# L60, F16, K55 and neighbors: redesigning a minibinder one change at a time

The target is a glyoxalase-like domain-containing protein from Actinomycetes, and the binder is an 82-residue minibinder.

Target sequence: MDGARFMKVCLDATDPLRTGRFWADLLDLELRPYDNGECGVFGPDSTCVLWLNRVDTEKRVKHRVHLDVYTSSLAGLGALGAEVLVPAGDDRVWTVMADTEGGEFCAFLRSELPVRRLHGLVVDSVDAAAQARWWARVFHATVLDDEHGYSTVQNVPGMPILTMDFNHVPEPKTGKNRIHWDVAVPDTELLFDAGASMVQPRHGTVEWDVLADPEGNEFCAFTRPR

Starting design: GLSEEQREKLGSDLFFAQRSGNTKPIEPYVADLTVEEFVDIFVDGYKKNKEKYPKVDDELMKQYVKLLRKIIKRLKKKREEQ

Computed backbone of the complex, before any changes:
């Protein structure tokens, strides 16, 4: 029985075109604008990697969901509009940066870039191991548990990102995430049986349900054929 | 010296210290091991367990080794000042 399939990452943005251009240039991928003011970032096989959802509300809290990327030039990211929040150095090998809307992401410097520059979807979690096992069960994917509160899900079907990571933090989620992801399942009952909860059922021309995982992280569930 | 079991656990704890900044699990070894011994344990742990660290390649390992040297030197200096 096939599990869920990862579709794409979705980022809420007040200016989807500007933010989409930033991410498309950073990832060296194609930006495709749409009539509704949204846009998608597409890989060379025309798979959507990142979708920019238009929202009216600005970022107000630190992102609980963030992306890890490879880059060959931090100055190059700065030229695209990124801001350094916490530099690499004596305390870490990565640089914490803000995108064009202040959204945090982590940049890892490389002398040669791999084809896939987007290497992590990272979710802060109160119980990282349980969250990783939950999503691994949903995706029929592999868990690498870390006894220190960092758990990695890999081999996620359809995912254009190397891993989905769950990082322990003591604070529970308090607001809507500005990054979420879309999944396709043959039957949404699989998600409810696993412990997902309904946030907003599909309606009108909306062909997906908005669900929440056990820690309340929003995701969109689409139906696909078996 | 350290048993094989202790070396493996310390290798894992060294990754944790660098990802989190929490050095408590490695601090008991600071008086007993040299900087080079910490680095050897860290590198050996990675080589034996590469599948546990799918986002870590040789280039990132070089960056982590450089960071680890700084962390251990700071811990040794802090211990001497007490």
């Amino acid at each position: 029985m096939d599990g869920a399939r990862f579709m794409k990452v979705c980022l809420d943005a007040t200016d989807p075109l500007r933010t989409g251009r930033f991410w498309a240039d950073l990832l060296d991928l194609e930006l495709r604008p749409y009539d509704n003011g949204e846009c998608g970032v597409f890989g060379p096989d025309s798979t959507c990697v990142l979708w920019l959802n238009r929202v009216d509300t600005e970022k107000r809290v630190k992102h609980r969901v963030h992306l890890d990327v490879y880059t060959s030039s931090l100055a190059g990211l700065g030229a695209l509009g990124a801001e350094v929040l916490v530099p690499a150095g004596d305390d870490r090998v990565w640089t914490v940066m803000a995108d064009t809307e202040g959204g945090e992401f982590c940049a890892f410097l490389r002398s040669e870039l791999p084809v896939r520059r987007l290497h992590g979807l990272v979710v802060d979690s109160v119980d990282a191991a349980a969250q990783a096992r939950w999503w691994a069960r949903v995706f029929h994917a592999t868990v690498l548990d870390d006894e220190h509160g960092y758990s990695t899900v890999q081999n996620v079907p359809g995912m254009p990102i190397l891993t989905m990571d769950f990082n322990h933090v003591p604070e529970p989620k308090t607001g809507k995430n500005r990054i979420h992801w879309d999944v396709a399942v043959p039957d949404t009952e699989l998600l409810f049986d696993a412990g997902a909860s309904m946030v907003q059922p599909r309606h009108g021309t909306v062909e997906w349900d908005v669900l929440a995982d056990p820690e309340g992280n929003e995701f969109c569930a689409f139906t696909r054929p078996r | 010296g350290l048993s094989e079991e202790q070396r493996e656990k310390l290798g894992s704890d060294l990754f944790f210290a660098q990802r989190s900044g929490n050095t408590k699990p490695i601090e008991p070894y600071v008086a007993d091991l040299t900087v080079e011994e910490f680095v050897d344990i860290f590198v050996d742990g990675y080589k034996k367990n590469k599948e546990k660290y799918p986002k870590v390649d040789d280039e990132l390992m070089k960056q982590y080794v450089k960071l680890l040297r700084k962390i251990i030197k700071r811990l040794k200096k802090k211990r001497e000042e007490q």

Nothing here was measured in a laboratory: the structures, and every effect on binding, are computed predictions.

## L60E

Problem: L60 sits on helix 4 of the binder. Does L60E give this binder better predicted affinity for the target than the starting design, which is the current lead?

Solution: No, the predicted affinity is much poorer, and the lead stays as it was. L60 packs against the target's V93, F108 and R110. With E60, the model finds no reliable placement for the binder. A likely reason is that a charged side chain is a poor replacement for a greasy one beside V93 and F108.

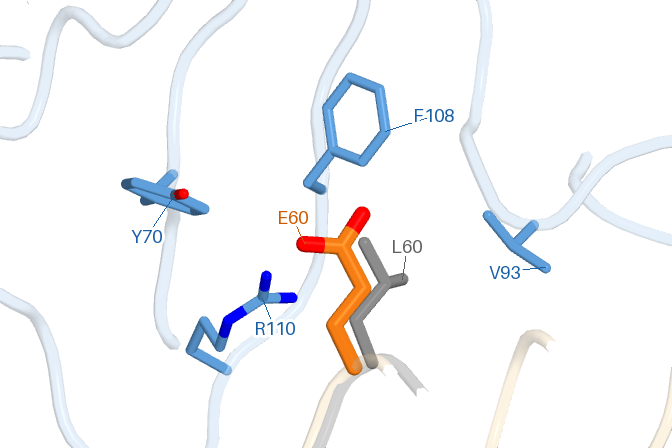
Close-up of L60E, with the old side chain in gray, the new one in orange and target residues Y70, V93, F108 and R110 in blue. Dashes in these pictures mark polar contacts in a single prediction; the description keeps to bonds found in a majority of the models.

## F16R

Problem: F16 is on helix 1 of the binder. Is predicted binding to the target enhanced by the F16R variant?

Solution: No, it is strongly diminished in the prediction, so F16 stays. In the current lead, F16 packs on the target's H148. The R16 variant has no trustworthy predicted pose, so its new contacts can't be read. Arginine is long and charged where phenylalanine is aromatic and nonpolar, and the loss of that aromatic surface probably matters.

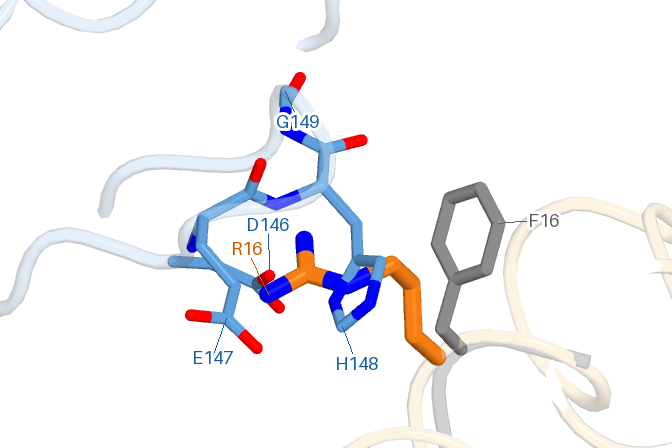
Close-up of F16R, laid onto the earlier design's pose, with target residues D146, E147, H148 and G149.

## E59Y

Problem: E59 lies at the start of helix 4, next to L60. What is the expected effect of E59Y on binding, in short?

Solution: It is expected to diminish binding severely, and the lead is unchanged. E59 packs on the target's R110 and S111, and its side chain hydrogen-bonds to S111, including that residue's backbone. The model can't place the Y59 variant with confidence. Tyrosine has no negative charge to offer near the positive R110, which may be part of the cost.

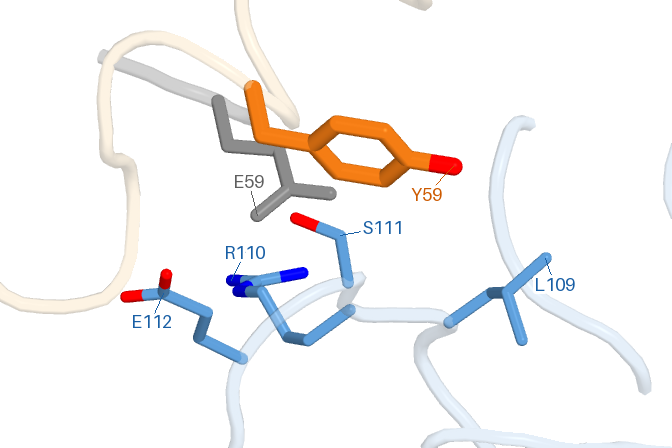
Close-up of E59Y, with target residues L109, R110, S111 and E112.

## L67H

Problem: L67 is further along helix 4. Is the L67H variant predicted to be a poorer binder of the target than the current lead?

Solution: Yes, a far poorer binder by prediction, and L67 is kept. This leucine packs across a run of target loop residues: D90, D91, R92 and V93. Once it becomes H67, no dependable pose emerges. Histidine is more polar than leucine, so it is probably a weaker partner for the nonpolar part of this surface.

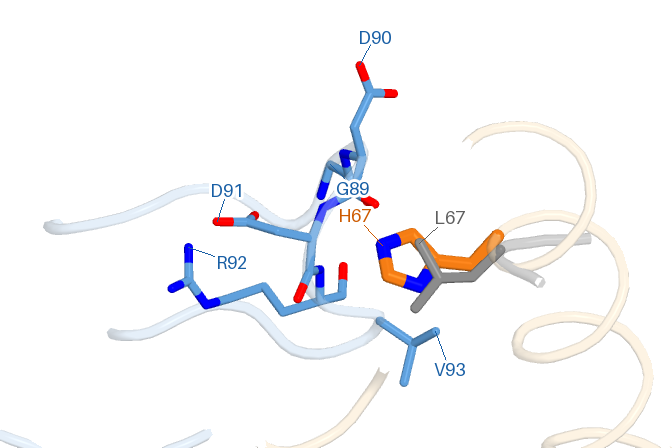
Close-up of L67H, with target residues G89, D90, D91, R92 and V93.

## A31D and K62E

Problem: This variant carries two mutations, A31D on helix 2 and K62E on helix 4. Does the pair give the binder better predicted affinity than the current lead has?

Solution: Yes, better predicted affinity, and both mutations are carried forward in a new lead. Neither position has a steady contact with the target, before or after the change. The contacts therefore don't explain the gain, and because the two mutations arrive together, neither can be given the credit.

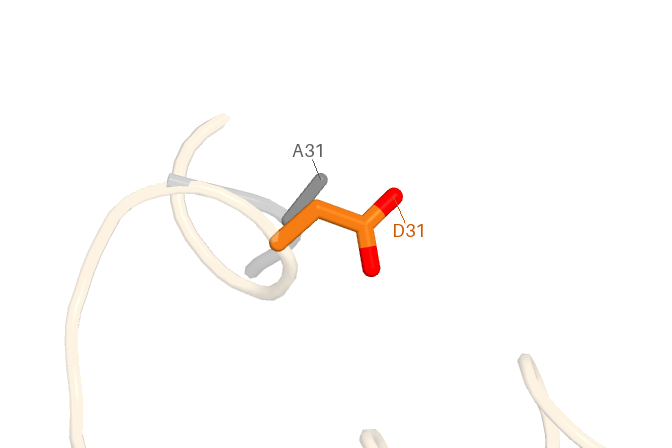
Close-up of A31D, where no target residue is close enough to be drawn.

## Y53N

Problem: Y53 is in the binder loop just before helix 4. Is predicted binding enhanced by the Y53N variant?

Solution: No, predicted binding is greatly diminished, and Y53 remains in the lead. The tyrosine makes no steady contact with the target, yet the N53 variant loses its confident placement altogether. The listed contacts give no reason for this. The result does show that a residue without a visible role at the interface can still be costly to change in the model.

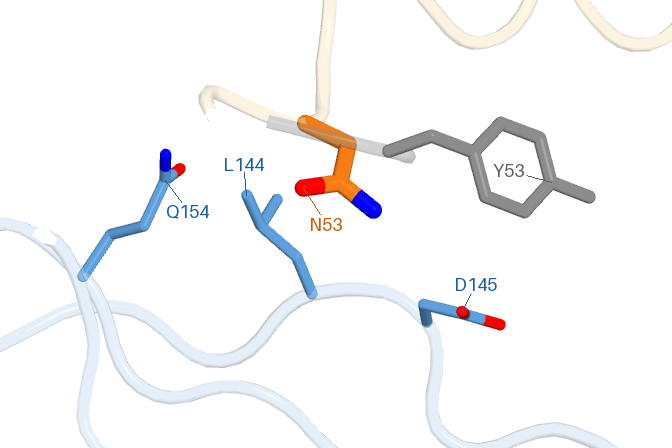
Close-up of Y53N, laid onto the earlier design's pose, with target residues L144, D145 and Q154.

## P54L

Problem: P54 is next in the same loop. What should we expect P54L to do to binding?

Solution: It is expected to diminish binding, though this drop is plain rather than drastic. P54 stays. The proline packs on the target's L144 and Q154; L54 keeps Q154, loses L144 and picks up L162. Elsewhere, the binder's F16 gains packing on Y150, and R19 gains a salt bridge with D68 and a hydrogen bond to Y150, while L60 loses R110. The extra contacts don't rescue the prediction. Perhaps the loop favors proline's stiffness over a flexible leucine.

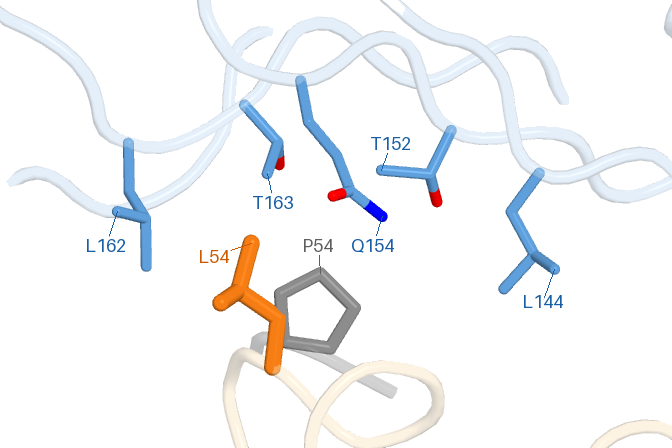
Close-up of P54L, with target residues L144, T152, Q154, L162 and T163.

## G21A

Problem: G21 is in the loop after helix 1. Is the G21A variant predicted to be a poorer binder than the current lead?

Solution: No, it is a better binder by prediction, and A21 joins the lead. Neither G21 nor A21 has a steady contact with the target. The changes appear nearby on helix 1: F16 now packs on the target's D145 and Y150, and R19 forms a salt bridge with D68. One possible reason is that alanine makes this loop less flexible than glycine does, but the contacts alone can't settle it.

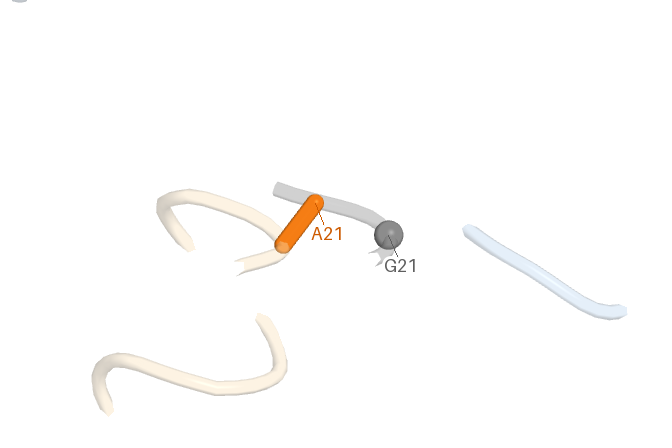
Close-up of G21A, where no target residue is close enough to be drawn.

## K70E

Problem: K70 is on helix 4, one turn beyond L67. Does K70E give better predicted affinity than the current lead has?

Solution: No, far poorer predicted affinity, so the lysine is retained. K70 packs on the target's D90 and forms a salt bridge with it. E70 leaves the model without a credible pose. The mutation swaps a positive charge for a negative one beside an acidic residue, so repulsion is a likely cause.

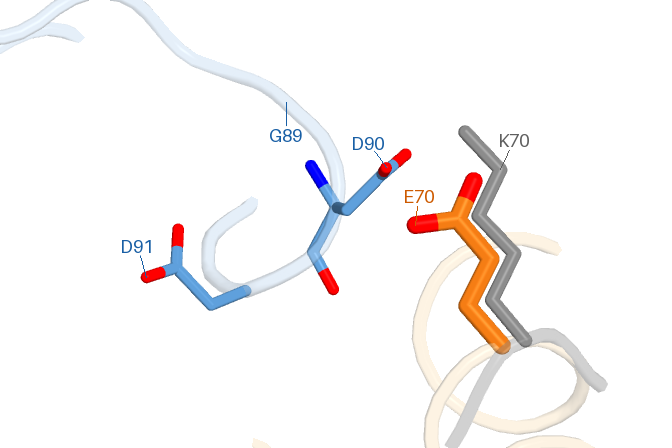
Close-up of K70E, laid onto the earlier design's pose, with target residues G89, D90 and D91.

## K55N and L60Q

Problem: Two mutations come together here, K55N in the loop before helix 4 and L60Q on that helix. Is predicted binding enhanced by the double variant?

Solution: No, it is sharply diminished in the prediction, and neither mutation is kept. K55 forms a salt bridge with the target's D165, hydrogen-bonds to T163, packs on H119, L162 and T163, and makes a backbone hydrogen bond to Y70. L60 packs on F108. The double variant has no confident pose. Losing a positive charge and a greasy side chain could both hurt, but this test can't divide the blame.

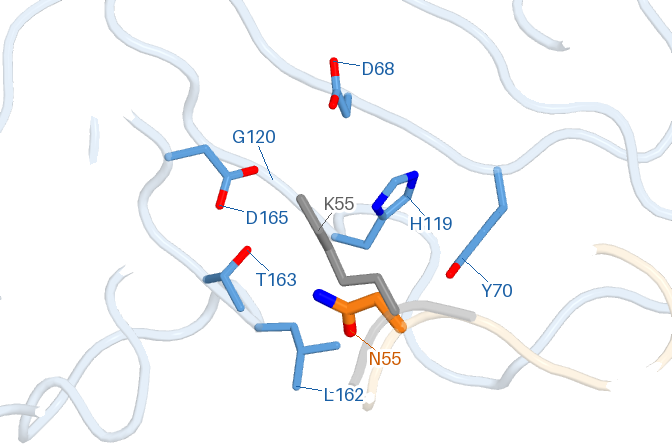
Close-up of K55N, laid onto the earlier design's pose, with target residues D68, Y70, H119, G120, L162, T163 and D165.

## Q18M

Problem: Q18 is near the end of helix 1. In brief, what is the expected effect of Q18M on binding?

Solution: It is expected to enhance binding, and M18 enters the lead. The direct contact hardly changes: both side chains only graze the target's W94. Around it, A21 now packs on D91 and R92, and D13 comes near the like-charged E147. F16 loses D145 and Y150, and R19 loses its salt bridge with D68. With gains and losses on both sides, the contacts don't clearly explain the improvement.

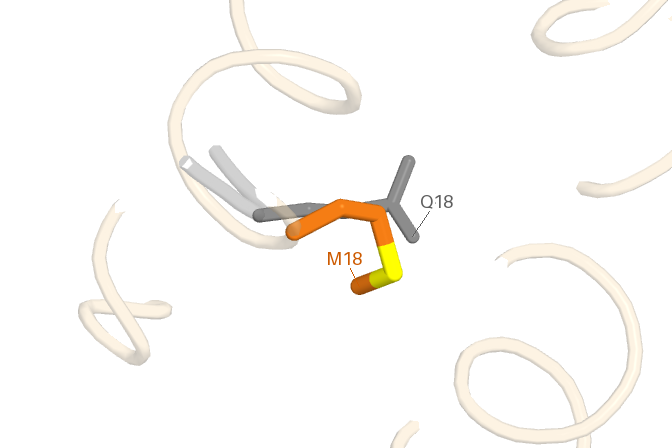
Close-up of Q18M, where no target residue is close enough to be drawn.

## F16V

Problem: Position 16 on helix 1 returns, now with a smaller nonpolar residue. Is the F16V variant predicted to be a poorer binder than the current lead?

Solution: Yes, a much poorer binder by prediction, and F16 stays. V16 still packs on the target's H148 and also reaches D146, while A21 loses R92. Valine is nonpolar, so greasiness alone seems insufficient; the size and aromatic ring of phenylalanine probably count too.

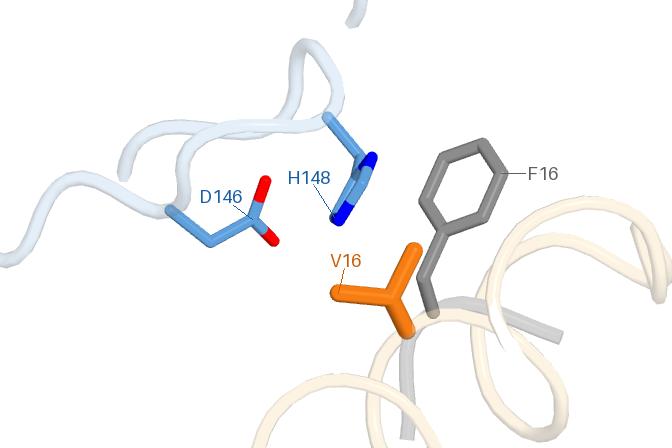
Close-up of F16V, with target residues D146 and H148.

## F16Q

Problem: The same position can also take a polar, uncharged side chain. Does F16Q give better predicted affinity than the current lead has?

Solution: No, far poorer predicted affinity, and the lead keeps F16. Q16 makes only fleeting contact with the target's H148, G149 and Y150. R19 gains a salt bridge with D145, but K9 loses its own with E147, and A21 loses D91. D13 also moves out of E147's vicinity. Glutamine has no aromatic ring to replace the packing on H148, a likely part of the loss.

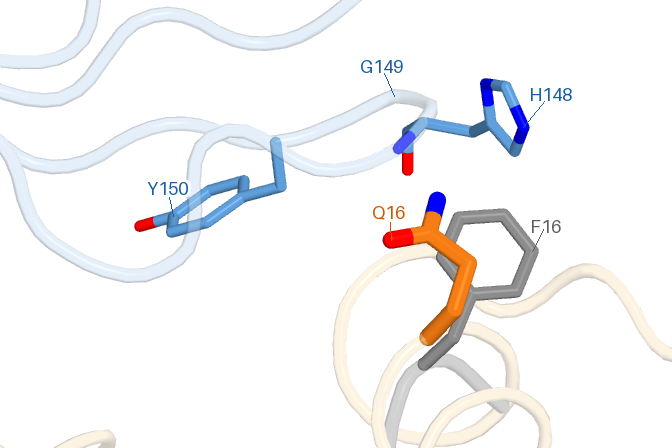
Close-up of F16Q, with target residues H148, G149 and Y150.

## A21Y

Problem: A21, introduced earlier in the loop after helix 1, is now exchanged for a large aromatic residue. Is predicted binding enhanced by the A21Y variant?

Solution: No, it is heavily diminished in the prediction, so A21 is kept. The alanine packs on the target's D91, R92 and W94, whereas Y21 packs only on D91. On helix 4, R74 also loses its packing on D90. Tyrosine is probably too bulky for this spot.

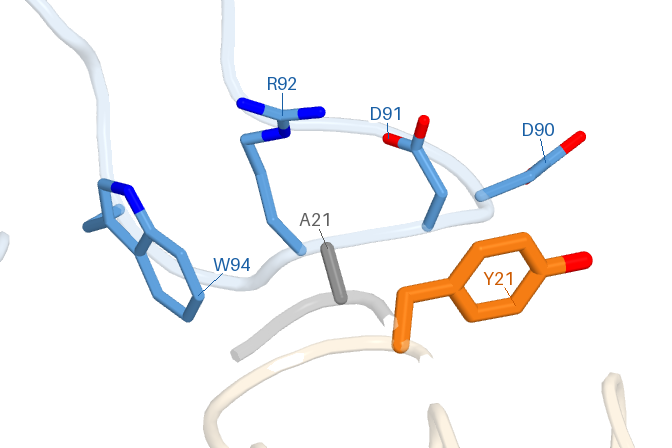
Close-up of A21Y, with target residues D90, D91, R92 and W94.

## K55P

Problem: K55 is tested again, this time alone. What effect is K55P expected to have on binding?

Solution: It is expected to diminish binding severely, and K55 remains. In the lead, this lysine forms salt bridges with the target's D68 and D165, hydrogen-bonds to T163, and packs on H119, L162 and T163. No pose of the P55 variant is reliable. Proline has no positive charge to pair with the two aspartates, which is a plausible reason for the drop.

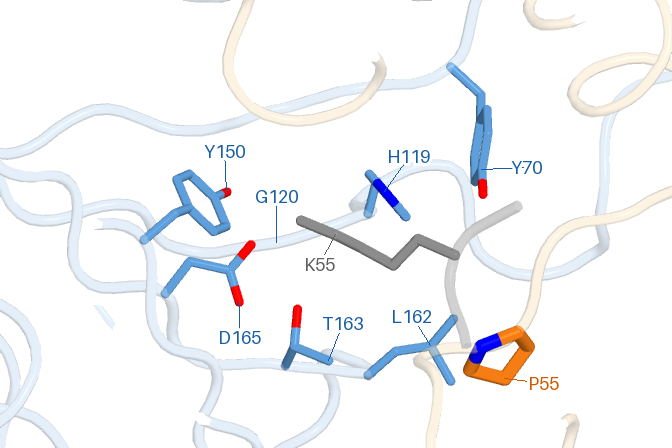
Close-up of K55P, with target residues Y70, H119, G120, Y150, L162, T163 and D165.

## P54G

Problem: P54 gets a second substitution, this time with the smallest residue. Is the P54G variant predicted to be a poorer binder than the current lead?

Solution: Yes, a far poorer binder by prediction, and the proline stays. P54 packs on the target's L144. G54 has no side chain to do so, and the model gives no confident pose. Glycine is also much more flexible than proline, which fits the idea that this loop benefits from stiffness.

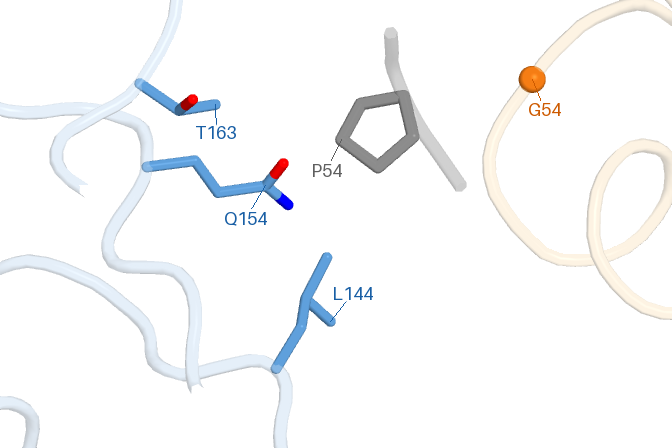
Close-up of P54G, laid onto the earlier design's pose, with target residues L144, Q154 and T163.

## The final design

The best design overall is the Q18M variant, which carries Q18M, G21A, A31D and K62E together. Its predicted binding is far better than the starting design's, and its modelled interface is confident.

Final design: GLSEEQREKLGSDLFFAMRSANTKPIEPYVDDLTVEEFVDIFVDGYKKNKEKYPKVDDELMEQYVKLLRKIIKRLKKKREEQ

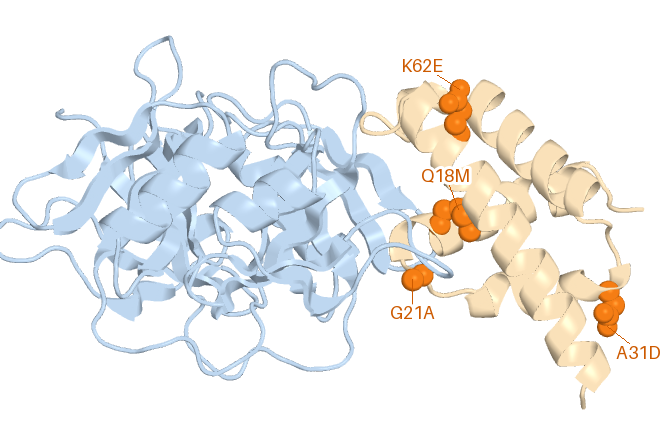
The whole final complex, with the target in pale blue, the binder in pale orange and the side chains that differ from the start as orange spheres.

## What this target wants from a binder

The predictions favor a positive charge where the target is acidic. K55 sits between D68 and D165, and K70 is best not made negative beside D90. At position 55, proline alone fails; asparagine fails too, but only alongside L60Q.

They favor nonpolar side chains on helix 4 facing V93 and its neighbors. L67 should not become histidine, nor L60 glutamate. L60Q points the same way, with the doubt that K55N came with it. E59, beside R110 and S111, is best not exchanged for tyrosine.

Position 16 calls for phenylalanine against H148: arginine, valine and glutamine all fall far short in the predictions. Position 54 prefers proline near L144, with leucine a lesser loss than glycine. Position 21 wants something small, with alanine predicted to beat both glycine and tyrosine.

Finally, contacts don't tell the whole story. Y53 touches nothing steadily, yet Y53N is predicted to be very costly, while Q18M and the A31D and K62E pair help for reasons the contacts leave open. Positions away from the interface deserve testing, and caution, too.